# Side-chain changes in a minibinder against Hsp33

The target, the redox-regulated chaperone Hsp33 from Neisseriales: MLTSFVQKFIFEKLPIKGAMVVLEDCWDTIANQREYPLGLKQLLGELLAANVLLTSNLKLQGKVICQIQDNPHFRLVVSECSNDMVVRATAKFVAIDEAVISYSEYMQDGRLVVSIDSKNEGSLYQSVIAFNGSLVDEIINNYMAQSEQLKSWFLISYSEHRVVGFMLQQLPDTHHQFTEEIERVFMLANTLTTYELMHTNLQRILYQLFNEDDIVVMPEQAVKFGCSCSRHRVSEILRSLGKVELESLIAEQGNITVDCDYCNAEYKFTQQELSEFVLQLSIDEIPLISDKVH

The starting 87-residue minibinder: MKSREEIKRELYEKAYDIVEQAFFYRNNRVHRAVMRWLIKIIKELMEYDDDPEVSDLYDKVYSLRNVEDEELDDVFQIFYKFLLRRS

A model of the two together, with the target as the first chain:
């Protein structure tokens, strides 16, 4: 039994698929990377659950990045999910102070940006949804309605140590053979409450909502925390700055230490190591004799 | 032999790759160095991309080049949002 997983299902006789995500240990790992204000913590957890559902809904080699921007209370909230169900998430915020900002207050203004980075198609697809006074599942429902011709429906439920999401997605219905049945299924899904979603399992939800339908449930797929940061990636950033910027950095700081926002991994570079980067860049700038004949 | 379009594409890809990664590594001095580098790259892009949004971006981020450390993430977000749309 997995504690963080996504589980997909499909209706055998109707063009409808769905998924349920449960985030427990994976969510605890992410939530404990920073001391998030409670309302922001909920926003991050709900965005993560939504991201997993969106990613599981795609035939994708790559990743889906969900971001909330342009908010007066934080600079950025970001979640990333690969097609392998490896996730990370973080936020850029200022830990000020006396005000307690609720989840719904965090959601008063902003923009949701969904980026789909497909390695197979060699392209980055991006959708931007402005919102005003909406919860995460409401924004996702609006996003899907704007970007999809087919019905979809999302519901997300949050508690401190458990985030649960549920989705349905219509598949193409050639010749509109199932219009009324599809409407029935989505109307029944709309009766599912966040309380029920949090406190029962997929099998019981499907029985309660869709006992008239033949449904195939797929095996659970693990959702795991993973971060792609590395010392090598930081060193490549530093080297990309070039000689002049590196020399300025050395003069200002000597040694540098950076920390990853996602996992708090610490990377240290001594002044000596940075000077070696400068020397290496100076050598690379010398023209090769074969490029110029004098 | 790189074409004008290839150089433009490479500059956008390089800028996006750097900002996407650097934004999430915490160090104000590294962020400031990356910001200065990004400003230079946007200026270079103006030679290969005639879109007035590029020159508008340059003017904006250049005017913000001396912000305090607490505001660096705001400037990074400007770069990040612009480059994300272009990659």
């Amino acid at each position: 039994m997995l504690t963080s997983f996504v589980q997909k299902f499909i209706f055998e006789k109707l063009p409808i698929k769905g998924a349920m995500v449960v985030l427990e240990d994976c969510w605890d790992t992410i939530a404990n990377q920073r001391e998030y204000p409670l309302g922001l913590k909920q926003l991050l957890g709900e965005l993560l659950a939504a991201n997993v559902l969106l990613t599981s809904n795609l035939k994708l080699q790559g990743k889906v990045i969900c971001q909330i921007q342009d908010n007066p209370h934080f600079r950025l909230v970001v979640s990333e999910c690969s097609n392998d169900m490896v996730v990370r998430a973080t936020a850029k915020f200022v830990a000020i102070d006396e005000a307690v900002i609720s989840y719904s207050e965090y959601m008063q203004d902003g923009r949701l940006v969904v980026s789909i980075d497909s390695k197979n198609e060699g392209s980055l697809y991006q959708s931007v949804i402005a919102f005003n006074g909406s919860l995460v599942d409401e924004i996702i429902n609006n996003y899907m309605a704007q970007s999809e011709q087919l019905k979809s429906w999302f519901l997300i439920s949050y508690s401190e140590h458990r985030v649960v999401g549920f989705m349905l997605q219509q598949l193409p219905d050639t010749h509109h053979q199932f219009t009324e049945e599809i409407e029935r299924v989505f109307m029944l899904a709309n009766t599912l409450t966040t309380y029920e979603l949090m406190h029962t399992n997929l099998q019981r939800i499907l029985y309660q909502l869709f006992n008239e339908d033949d449904i195939v449930v797929m095996p659970e797929q693990a959702v795991k925390f993973g971060c792609s940061c590395s010392r090598h990636r930081v060193s490549e950033i530093l080297r990309s700055l070039g000689k002049v910027e590196l020399e300025s950095l050395i003069a200002e700081q000597g040694n540098i230490t950076v920390d990853c926002d996602y996992c708090n991994a610490e990377y240290k570079f001594t002044q000596q190591e940075l000077s070696e980067f400068v020397l290496q860049l100076s050598i690379d700038e010398i023209p090769l004799i074969s490029d110029k004949v004098h | 032999m790189k074409s004008r379009e290839e150089i433009k594409r490479e500059l956008y890809e390089k800028a996006y790759d750097i900002v996407e990664q650097a934004f999430f590594y915490r160090n104000n001095r590294v962020h400031r160095a990356v910001m200065r580098w990004l400003i230079k790259i946007i200026k270079e892009l103006m030679e290969y991309d005639d879109d007035p949004e590029v020159s508008d971006l340059y003017d904006k981020v250049y005017s913000l080049r001396n912000v305090e450390d607490e505001e660096l993430d705001d400037v990074f977000q400007i770069f990040y949002k612009f480059l994300l749309r272009r990659s």

The site had two main parts. Target strands carrying Leu76, Val78, Thr90 and Lys92 faced binder helices 1 and 4. Nearby, target Val234, Ile237, Leu241 and Val258 formed a hydrophobic patch facing binder helices 1 and 2 and the loop between them. All structures and binding changes here were computed, not measured.

## Round 1: A22G/F24S/V34I

After A22G/F24S/V34I, predicted affinity was far lower than for the starting design, which remained the baseline. In binder helix 1, Phe24 had packed against target Leu76, Val78, Thr90, Lys92, Asp261 and Tyr262. Serine kept only the Tyr262 contact and a backbone hydrogen bond to Asp261. Binder Gly22 lost target Ile237, and Ile34 in helix 2 only grazed target Leu241. Lost packing probably hurt, though the blame could not be divided among the mutations.

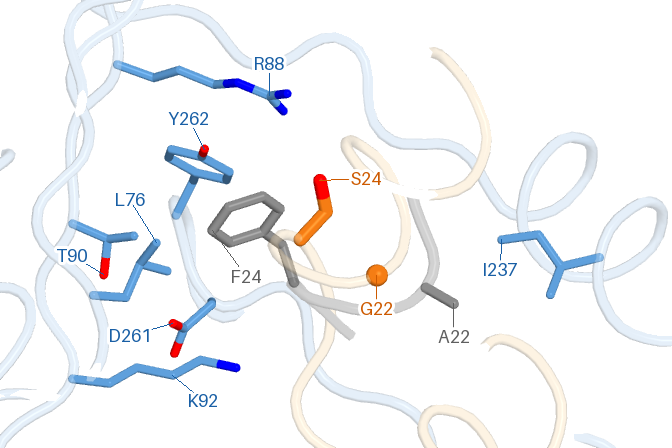
F24S and A22G near target Leu76, Ile237 and Tyr262, with old side chains gray, new ones orange and target residues blue. Each close-up shows one of several predicted models, with close polar atoms joined by dashes; the text goes by what most predictions agree on, which may be fewer bonds.

## Round 2: W37L

When W37L was assessed, it was predicted to outperform the baseline, and it was carried forward. In binder helix 2, tryptophan had rested on target Leu241 and hydrogen-bonded to the Ser240 backbone. Leucine gave up that bond but packed against both residues, while binder Ala33 also reached Leu241. Leucine may simply have fitted this helical surface better.

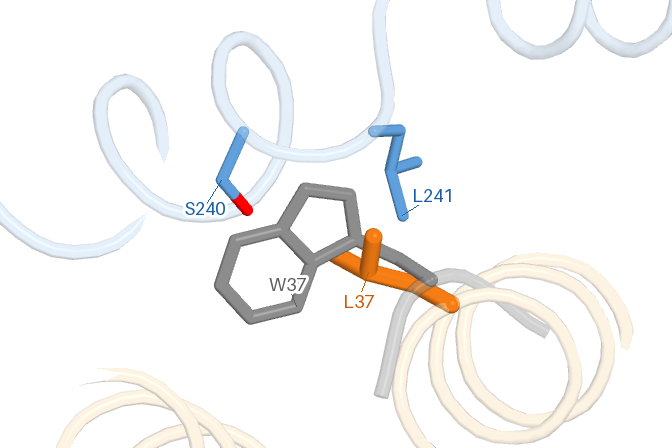
W37L beside target Ser240 and Leu241.

## Round 3: Q21Y

Introducing Q21Y gave looser predicted binding, so the baseline stood. Both glutamine and tyrosine at this helix 1 position lay against target Ile237, while binder Phe24 lost its packing with target Asp261. The rigid ring may have disturbed its neighbors, but the contacts offered no firm explanation.

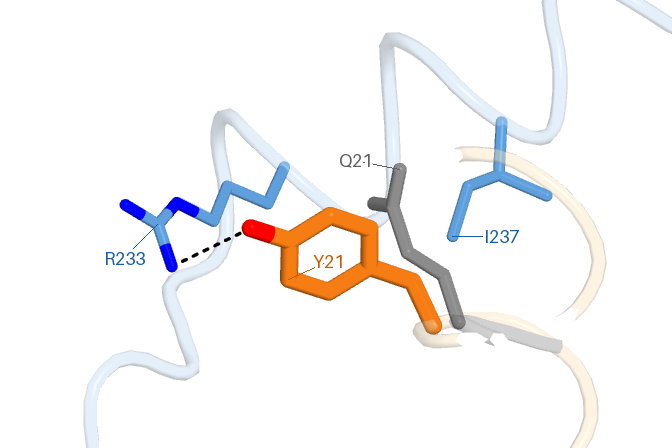
Q21Y near target Arg233 and Ile237.

## Round 4: F24V

After F24V, modelled affinity was lower, and phenylalanine stayed. Valine preserved the backbone bond to target Asp261 and the contact with Tyr262, but no longer reached Leu76, Val78, Thr90 or Lys92. This isolated change suggested that hydrophobicity alone was insufficient, and that the ring's reach across the target strands mattered.

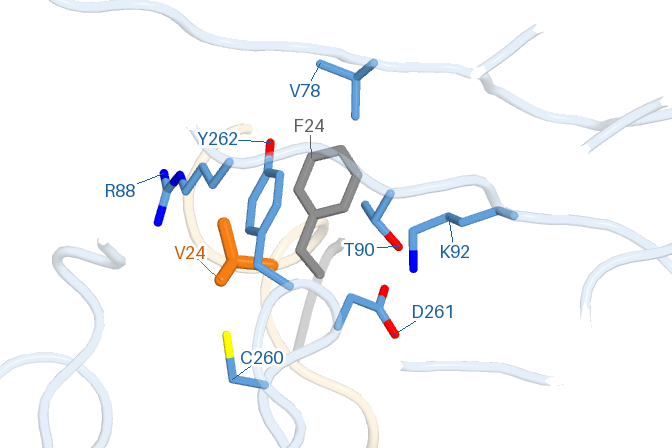
F24V among target Val78, Thr90, Lys92 and Tyr262.

## Round 5: Y25W

On assessment, Y25W beat the baseline in the prediction and was kept. In the binder loop, tryptophan retained tyrosine's contacts with target Val234, Ile237 and Val258 but dropped Cys229 and Cys260. Meanwhile, target Arg233 gained salt bridges to binder Asp17 and Glu20 and a hydrogen bond to binder Gln21. The benefit could have come from the broader ring covering the hydrophobic patch, from these polar contacts, or from both.

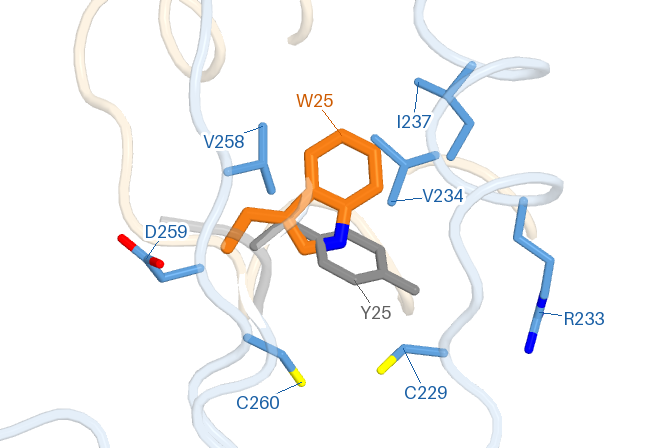
Y25W against target Val234, Ile237 and Val258.

## Round 6: I18V/E20Q/L37Y

With I18V/E20Q/L37Y introduced, predicted binding held about steady, and the baseline was unchanged. Binder Val18 still met target Ile237, and binder Tyr37 covered target Ser240 and Leu241 as leucine had. Neutralizing binder Glu20 removed its salt bridges to target Arg88 and Arg233, but also its closeness to the like-charged target Glu80. Those effects may have offset each other.

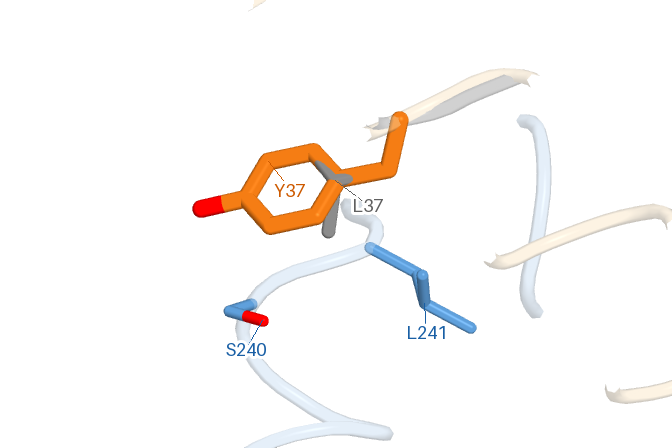
L37Y beside target Ser240 and Leu241.

## Round 7: F24D/E68D/Y80R

After F24D/E68D/Y80R, computed affinity was far lower, and the set was dropped. Binder Asp24 formed a salt bridge with target Arg88 but lost most of the ring's packing. In helix 4, binder Arg80 exchanged packing against target Gln67 and Leu76 for a hydrogen bond to Gln67 and a salt bridge to target Glu80. Binder loop position 68 made no lasting contact either way. The new charge pairs apparently could not replace aromatic packing, though no mutation was isolated.

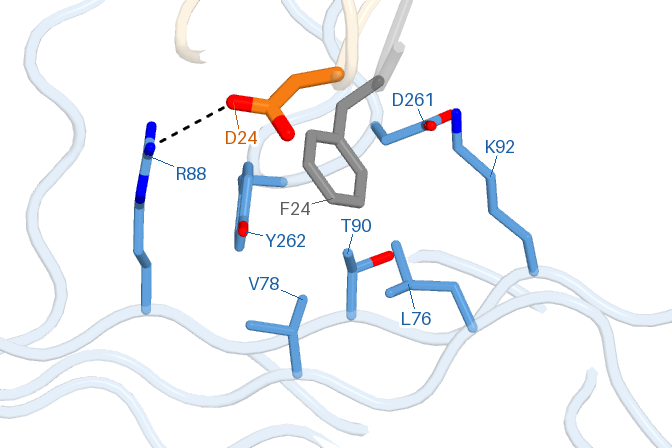
F24D among target Leu76, Val78, Arg88 and Tyr262.

## Round 8: H31K/Q77L/K81L

Assessed together, H31K/Q77L/K81L were predicted to outperform the baseline, and all three were carried forward. In binder helix 4, Leu77 settled against target Arg75 and Leu76, which glutamine had only brushed. Binder Leu81 kept lysine's contact with target Gln69, shedding both a salt bridge to Asp70 and a like-charge encounter with Arg111. In helix 2, binder Lys31 placed a positive charge near target Lys92, hardly an obvious benefit. Better nonpolar packing along helix 4 was a plausible cause, but the gain belonged to the set.

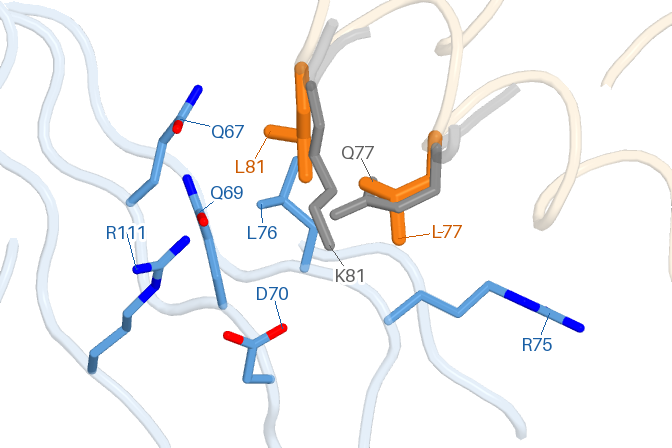
K81L and Q77L near target Gln69, Arg75, Leu76 and Arg111.

## Round 9: Q21M/W25F/S63R

Introducing Q21M/W25F/S63R left expected binding about level, so none was kept. Binder Phe25 touched the same three hydrophobic residues as tryptophan, and binder Met21 added target Cys229 to glutamine's contacts. Position 63 in binder helix 3 stayed off the interface. A smaller aromatic ring seemed acceptable at position 25, at least in this combination.

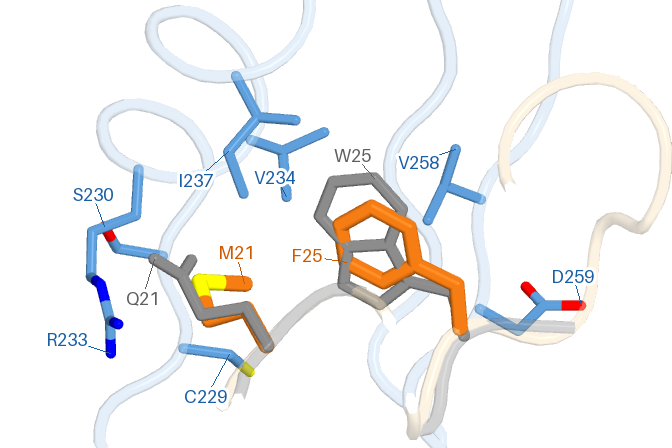
W25F and Q21M near target Cys229, Val234, Ile237 and Val258.

## Round 10: N27S

After N27S, predicted affinity was about the same, and asparagine stayed. This binder loop residue had hydrogen-bonded to the backbone of target Thr257, which the shorter serine scarcely reached. That bond seemed to contribute little, perhaps because water could replace it.

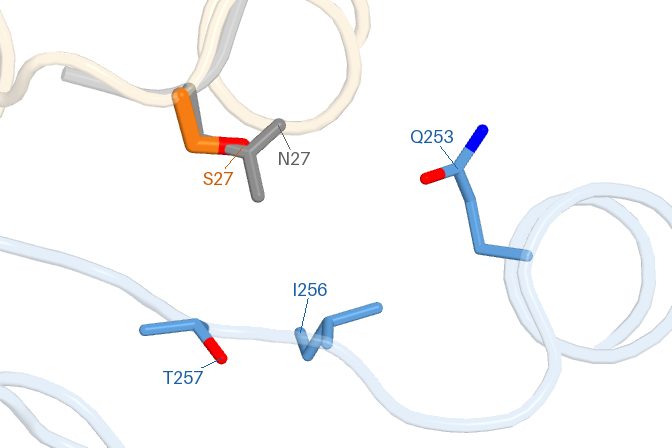
N27S near target Gln253, Ile256 and Thr257.

## Round 11: K60E

When assessed, K60E performed like the baseline in the prediction and was not retained. Neither side chain at this position in binder helix 3 made a lasting target contact, which probably explained why reversing the charge mattered so little.

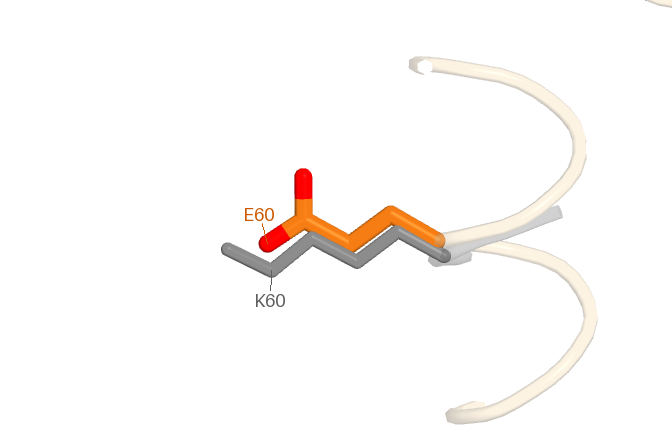
K60E, with no target residue close enough to be drawn.

## Round 12: D17Y/W25I/Y80Q

With D17Y/W25I/Y80Q introduced, modelled binding loosened, and the baseline held. Binder Ile25 kept only target Val258, losing Val234 and Ile237. Binder Tyr17 traded the salt bridge with target Arg233 for a hydrogen bond to Glu236 and contact with Ile237. Binder Gln80 still bonded to target Gln67 but lost Leu76, and binder Glu20 lost both its salt bridges. Reduced aromatic coverage and lost charge pairs could each have contributed.

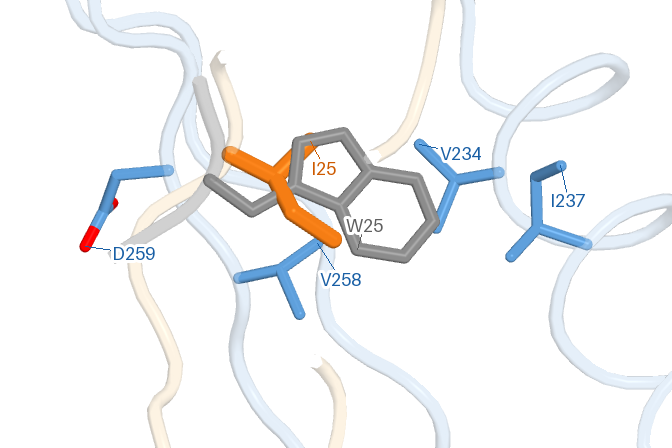
W25I near target Val234, Ile237 and Val258.

## Round 13: A33Q

After A33Q, computed affinity was essentially unchanged, so alanine remained. From binder helix 2, glutamine reached beyond target Leu241 to Glu245 and Leu249, but neighboring binder Arg29 lost its hydrogen bond to target Ser248 and its packing with Leu249 and Glu252. The longer side chain seemed to redistribute contacts without a net benefit.

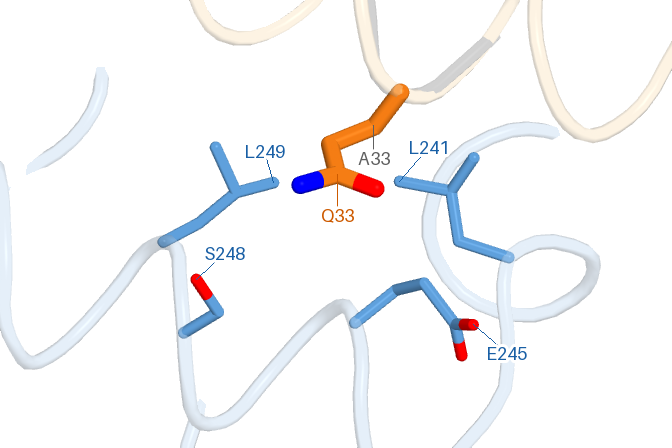
A33Q near target Leu241, Glu245 and Leu249.

## Round 14: R29F

On assessment, R29F roughly matched the baseline in predicted binding and was not adopted. At this position in binder helix 2, phenylalanine kept arginine's packing against target Leu249, Glu252 and Gln253, without the hydrogen bond to Ser248 or the salt bridge to Glu252. Either those polar bonds added little, or the ring made up for them.

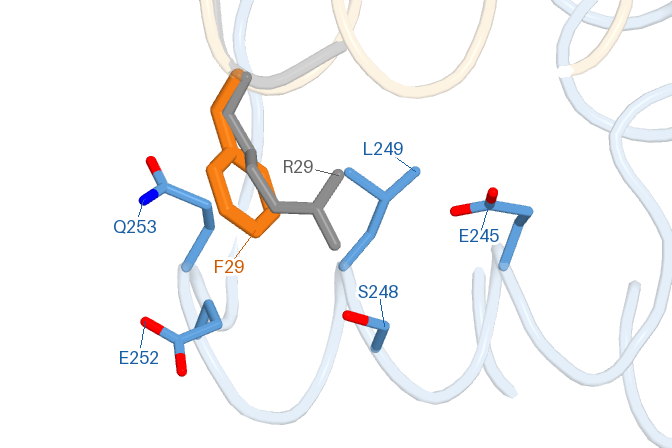
R29F near target Ser248, Leu249, Glu252 and Gln253.

## The final design and what the target wants

The best design was the baseline set in round 8, carrying Y25W/H31K/W37L/Q77L/K81L. It was predicted to bind far better than the start, with a confidently modelled interface.

Its sequence: MKSREEIKRELYEKAYDIVEQAFFWRNNRVKRAVMRLLIKIIKELMEYDDDPEVSDLYDKVYSLRNVEDEELDDVFLIFYLFLLRRS

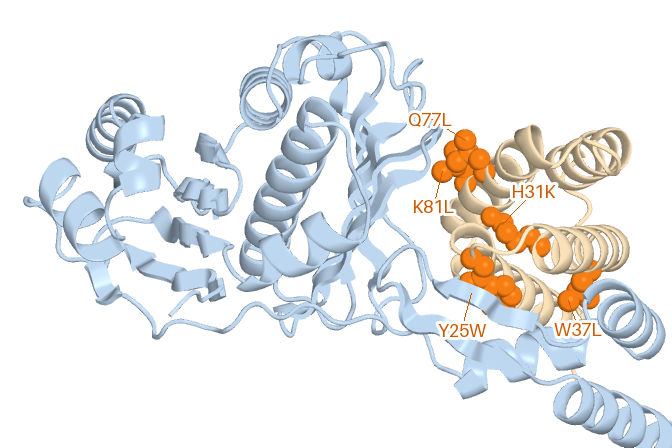
The whole final complex, with the target pale blue, the binder pale orange and side chains that differ from the start as orange spheres.

The predictions favored two adjacent aromatic residues at the center of the binder's interface. Phe24 spanned the target strands from Leu76 to Tyr262, while Trp25 covered target Val234, Ile237 and Val258. Tryptophan beat tyrosine at position 25, and phenylalanine was tolerated in combination. Backbone hydrogen bonds from binder Phe24 and Arg26 to target Asp261 and Asp259, respectively, accompanied this packing.

Around that center, they favored leucine over tryptophan at binder position 37, against target Leu241, although tyrosine was tolerated alongside other mutations. They also favored binder Leu77 and Leu81, tested only together with Lys31. Binder Tyr80 looked worth keeping, but both its replacements came with other potentially damaging changes.

The changes to avoid, by these predictions, were small or charged side chains at binder position 24, tyrosine at 21 and probably a nonaromatic residue at 25. Binder positions 27, 29, 33 and 60 accepted the substitutions tried without a predicted gain. Overall, the predictions favored well-fitted hydrophobic packing more consistently than individual hydrogen bonds or salt bridges.